Scientist: The target is an HxlR family transcriptional regulator from Tistrella, possibly just one domain of it: MRWNELDEEHCSIARTLSIIGDRWTLLILRECFMRVRRFEYFQNRLGITRHVLADRLRKLVEAGLLVRVPYQERPLREEYRLTEKGLDIYPVLMSILSWGDRWRTDSEGVPVLHRHLDCGHHFRPVVSCSECGEPLDPRRVSPEPGPGITDEAALRYFTFGRHGSSGALQAHPQPAPTDDDGAVD

The starting design is a 68-residue minibinder: GSEEEEAAHQAGLKELDGLIDKLFFNIKSPKEMFIFIRLMDLEDAAKKGDKEALEKAMALVKEALANQ

Structure prediction before any mutation:
Amino acid sequence: MRWNELDEEHCSIARTLSIIGDRWTLLILRECFMRVRRFEYFQNRLGITRHVLADRLRKLVEAGLLVRVPYQERPLREEYRLTEKGLDIYPVLMSILSWGDRWRTDSEGVPVLHRHLDCGHHFRPVVSCSECGEPLDPRRVSPEPGPGITDEAALRYFTFGRHGSSGALQAHPQPAPTDDDGAVD
Amino acid sequence: GSEEEEAAHQAGLKELDGLIDKLFFNIKSPKEMFIFIRLMDLEDAAKKGDKEALEKAMALVKEALANQ
């Protein structure tokens, strides 16, 4: 499947990946949340080639996550600023970070702490049910057709048996760790 | 407010921009990156006319550059 075909998928995750599914794009967005706004600043921070950076920034502007804003008129120079749509990706970025802190960090601990300014604590994101406030548990959720689904897509993605009992996930037991287990916390 | 006060403020914003740029290309530590983040927030406030933010930003960036 090509990247441009992801945007045509009847799947919100696939459509989102058509914009941010590249490893550079998420790192560019991370820099934007650190107030990096200028092309040469991104280049310096990421070590990314000029061509790739220009392409990714153009796509982020086209997708409405960034907007170009002049900061000098003669010569015209522009910076890239997050839109409201762009700011809304922050919880996604923090969830990726949180998973990485859990599973991809060595025994020295997490590389970066994040402080919630309103309460003053270091935090990790918690994804909760909008209706009851409880943290989401993948073992206790079930997908269903939404209002935007077509009859064809409903048959493709949500064909269940008459009892409808198959949605709960369970983790399978892992074998005992070997000497080369890289898991850290 | 006067035209002279506005001109001085705009000149201060231009000076601040140049000093932030100089700081950015010499960042060697996480501490300096956090100073940059604060400077950009102060610059945003200064661009909206906050004179205290401009003064704070100028003091902060000059101190940071002196410590590099």

How does it sit?

Colleague: The structures are models, and every verdict on binding is computed from them, not measured. Binder helix 1 lays F24 and F25 against the target helix carrying Y41 and N44, while D17 pairs with target R38. Binder helix 2 runs along the target's M34 and the loop holding R35 and R37.

Scientist: What does D to H at position 21, in helix 1, do?

Colleague: Computed binding goes up sharply, and this candidate becomes the incumbent. Aspartate and histidine both hydrogen-bond to target Y41, so the contacts leave the gain unexplained.

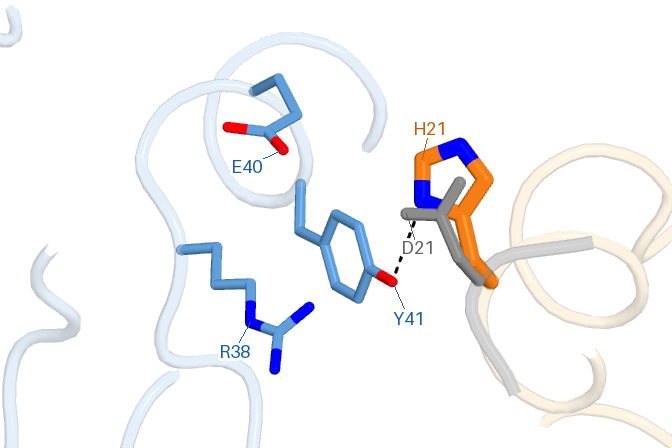
D to H at position 21 near target R38, E40 and Y41, with the old side chain gray, the new one orange and target residues blue. Only one of the repeated predictions is pictured each time, with dashes for its possible hydrogen bonds; a bond that most other predictions lack is treated as absent in the text.

Scientist: What about H to E at position 21, with M to Q at 40 and A to K at 45 in helix 2?

Colleague: Predicted binding is about level, so the incumbent stays. E21 forms a salt bridge with target R38 and rests against Y41, but the hydrogen bond goes. Q40 keeps methionine's contact with target R35 but not R37, and binder F34 leaves target V112. Position 45 makes no lasting contact either way. Gains and losses may cancel.

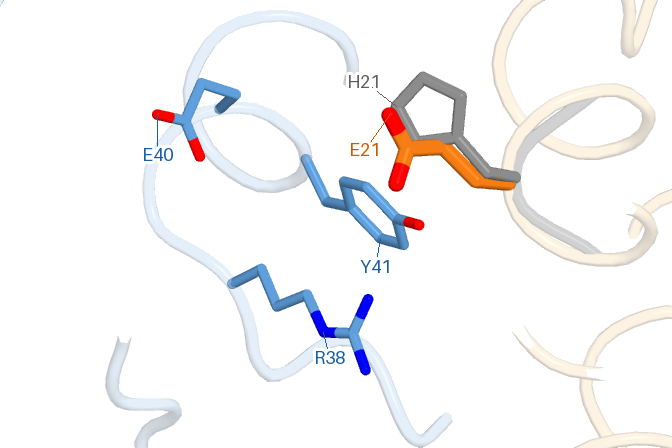
H to E at position 21, with target R38, E40 and Y41.

Scientist: And D to P at position 41, in helix 2?

Colleague: It is predicted to destabilize the complex greatly. The salt bridge to target R35 dwindles to a graze, and binder I37 loses that arginine too. Proline has no charge and probably distorts the helix.

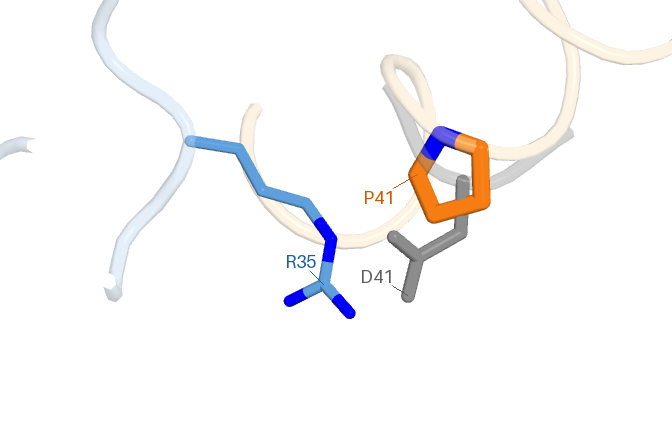
D to P at position 41, beside target R35.

Scientist: A turn along that helix, D to M at position 44?

Colleague: Computed binding goes down steeply. D44 bridges target R37 and R81, which neutral methionine cannot do, and the candidate has no reliable pose.

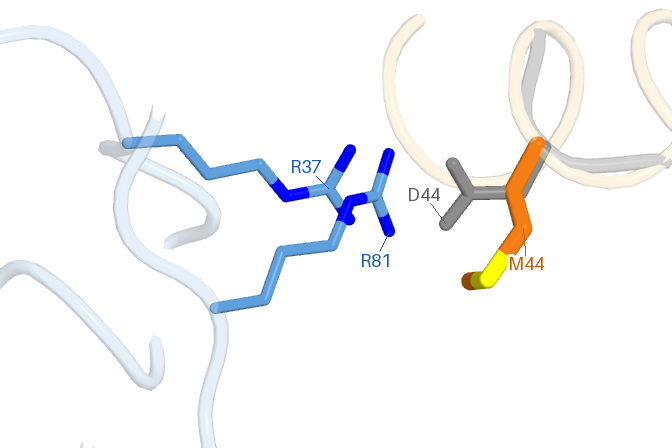
D to M at position 44, laid onto the incumbent's pose, with target R37 and R81.

Scientist: D to P at position 44?

Colleague: The predicted effect is strongly negative, and the placement is again uncertain. Proline removes the charge and lacks the backbone NH that a helix uses for hydrogen bonding.

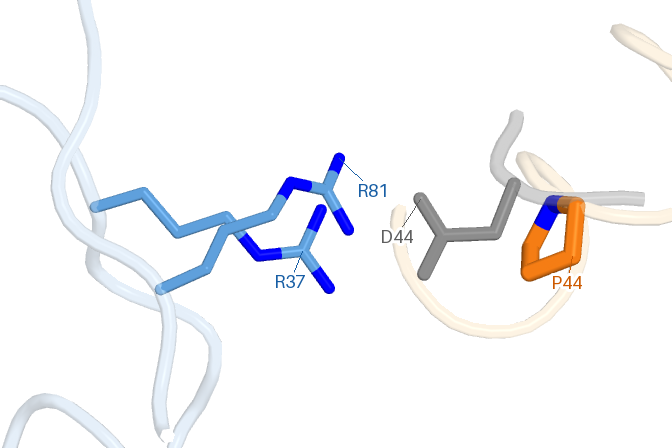
D to P at position 44, near target R37 and R81.

Scientist: Then D to Y at position 44?

Colleague: That is predicted to weaken binding severely, with no trustworthy pose. These very different replacements all lack the carboxylate, suggesting that the arginines need a negative partner.

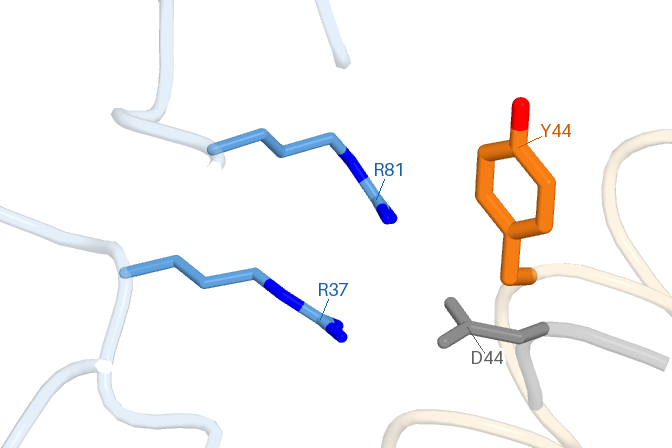
D to Y at position 44, with target R37 and R81.

Scientist: In helix 1, how does F to V at position 25 fare?

Colleague: Computed binding goes down. The phenylalanine ring lies against target E40, Y41 and N44, whereas valine only brushes N44, probably being too short to cover that surface.

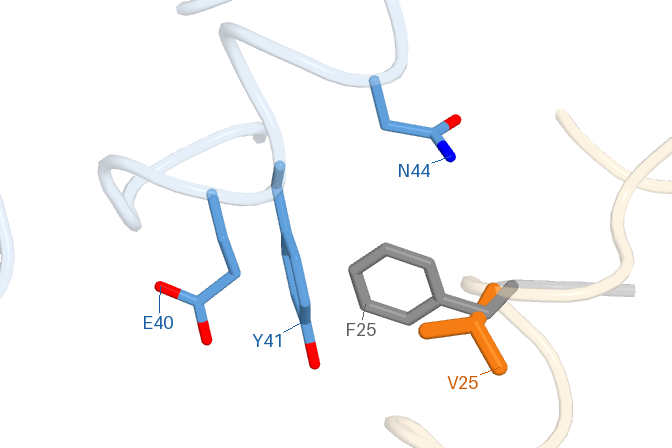
F to V at position 25, facing target E40, Y41 and N44.

Scientist: And F to I at position 25?

Colleague: It is predicted to destabilize the complex. Isoleucine also just grazes target N44, so its extra carbon apparently cannot replace the ring's reach.

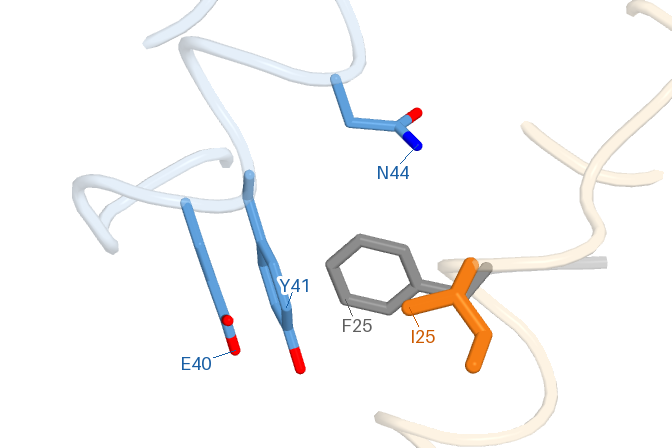
F to I at position 25, with target E40, Y41 and N44.

Scientist: What of F to M at position 34, in helix 2?

Colleague: Predicted binding hardly moves, and the incumbent stands. Its F34 touches target V112, while methionine finds no steady partner, so that contact looks dispensable.

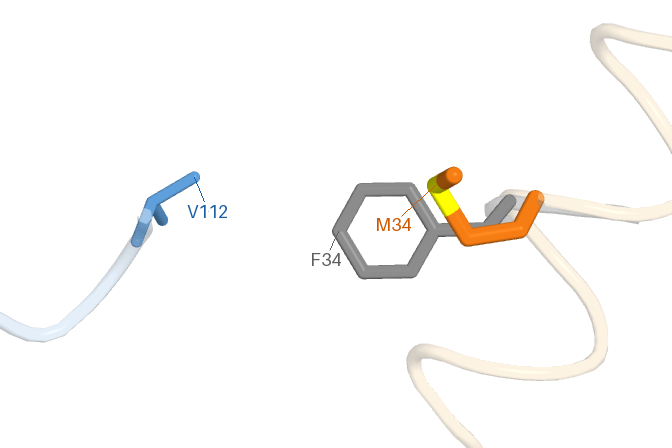
F to M at position 34, near target V112.

Scientist: Suppose F to Q at position 24, M to I at 33 and M to F at 40 come together.

Colleague: The predicted effect is heavily negative, and no dependable pose emerges. In the incumbent, F24 nestles among target V36, Y41, N44 and R45. Across in helix 2, M33 meets target M34 and R45, and M40 lies along R35 and R37. Changes in polarity and shape could spoil this packing, but no mutation can be singled out.

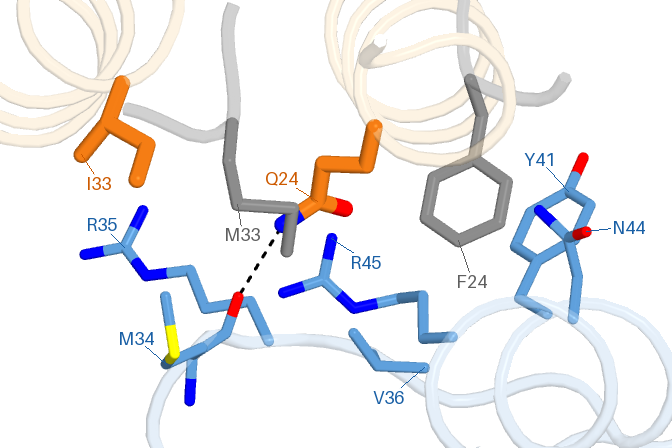
F to Q at position 24 and M to I at 33, with target M34, R35, V36, Y41, N44 and R45.

Scientist: How about F to W at position 25?

Colleague: Computed binding goes down a long way, and the pose is unresolved. Tryptophan is aromatic too, but may be too bulky for phenylalanine's place against target E40, Y41 and N44.

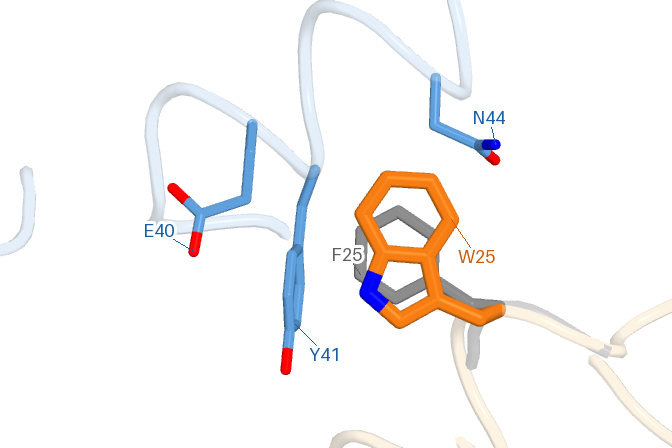
F to W at position 25, laid onto the incumbent's pose, with target E40, Y41 and N44.

Scientist: Take F to Y at position 24, M to Q at 33 and M to D at 40.

Colleague: Together they are predicted to weaken binding greatly, leaving no credible pose. Each puts a polar group where a nonpolar side chain meets the target, which may be costly to bury, though their shares are unknown.

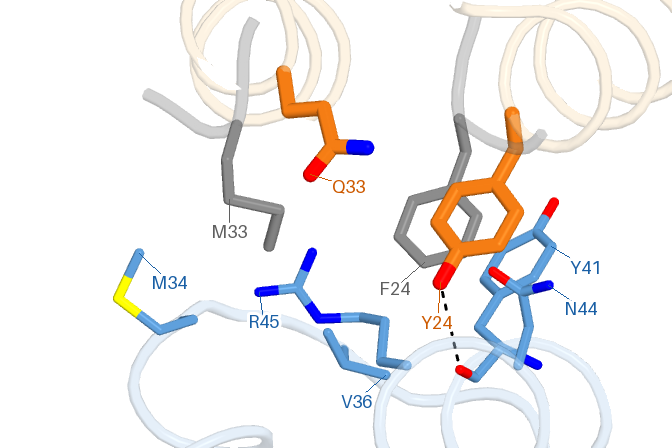
F to Y at position 24 and M to Q at 33, with target M34, V36, Y41, N44 and R45.

Scientist: What does F to M at position 25 give?

Colleague: Computed binding is essentially unchanged, so the incumbent remains. Methionine loses target E40 and N44 but holds Y41, and binder H21 gains a hydrogen bond to E40. A long, flexible chain seems to reach where valine and isoleucine cannot, and the new bond may compensate.

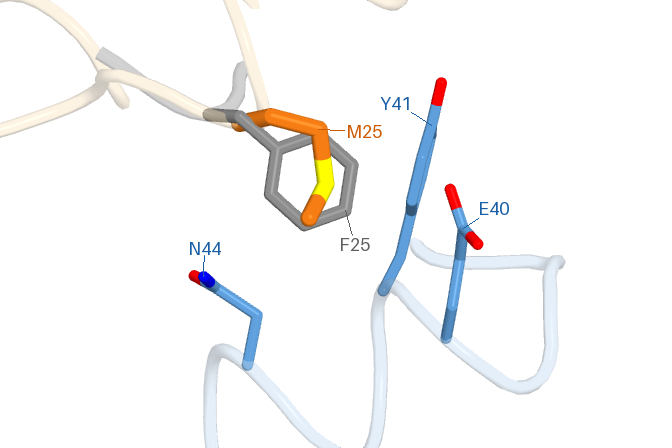
F to M at position 25, beside target E40, Y41 and N44.

Scientist: And F to P at position 24?

Colleague: It is predicted to destabilize the complex badly, with no settled pose. Proline removes the ring lying among target V36, Y41, N44 and R45 and may also kink helix 1, so either could be responsible.

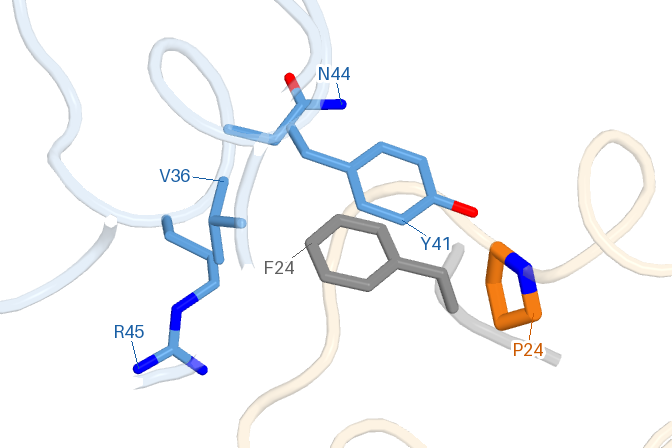
F to P at position 24, with target V36, Y41, N44 and R45.

Scientist: What about F to Y at position 24, F to L at 25 and, in helix 2, I to M at 37?

Colleague: The predicted effect is negative. Y24 hydrogen-bonds to the backbone of target Y41 and still touches Y41 and R45, but loses V36 and N44. L25 merely skims target N44, M37 keeps target M34 but gives up R35, and binder F34 leaves V112. The combined loss of packing probably outweighs the new bond.

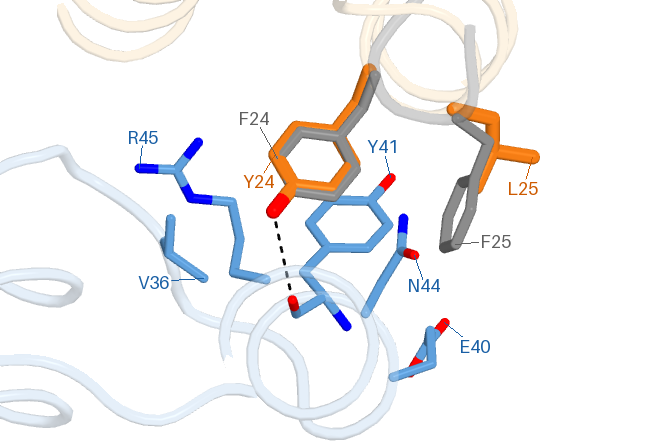
F to Y at position 24 and F to L at 25, with target V36, E40, Y41, N44 and R45.

Scientist: And H to E at position 21 and M to Q at 40, with E to K at 43 in helix 2?

Colleague: This is predicted to strengthen binding, and it becomes the incumbent. E21 keeps histidine's hydrogen bond to target Y41, rests against that residue and adds a salt bridge to R38. Q40 gives up target R37 but lies along R35 and hydrogen-bonds to its backbone. E43 had no steady contact, and K43 sits near target R38, a like charge that hardly explains a gain. The earlier candidate with E21, Q40 and K45 lacked those hydrogen bonds and only tied, so they may matter, but no mutation earns the credit alone.

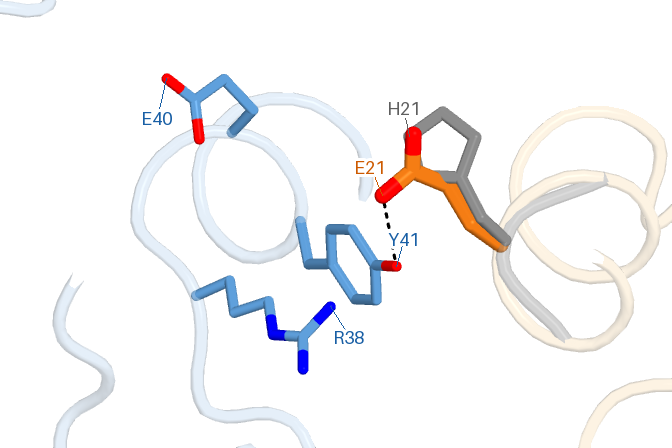
H to E at position 21, near target R38, E40 and Y41.

Scientist: Which design is best overall?

Colleague: That one, with a confidently modelled interface and predicted binding far above the start. It carries E21, Q40 and K43: GSEEEEAAHQAGLKELDGLIEKLFFNIKSPKEMFIFIRLQDLKDAAKKGDKEALEKAMALVKEALANQ

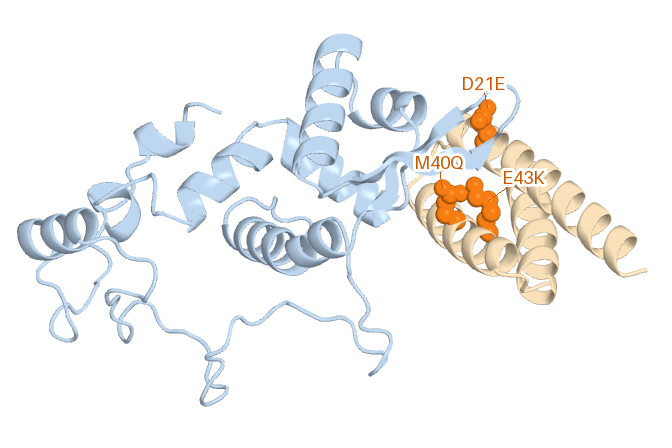
The final complex, with the target pale blue, the binder pale orange and side chains that differ from the start as orange spheres.

Scientist: So what does this target want from a binder?

Colleague: The predictions favor acidic side chains facing its arginines: D44 for R37 and R81, D41 for R35, and D17 and E21 near R38, though D17 is never varied. Position 21 suits histidine or, in the final combination, glutamate, each hydrogen-bonding to target Y41.

They also favor nonpolar packing around target Y41 and M34, with phenylalanine at binder position 24 and phenylalanine or methionine at 25. Binder M33, F36 and I37 complete that surface, though none is tested alone, and position 40 can be methionine or, as in the final design, glutamine against target R35. They disfavor proline at these helical contacts, neutral replacements for D44, and β-branched or oversized side chains at 25.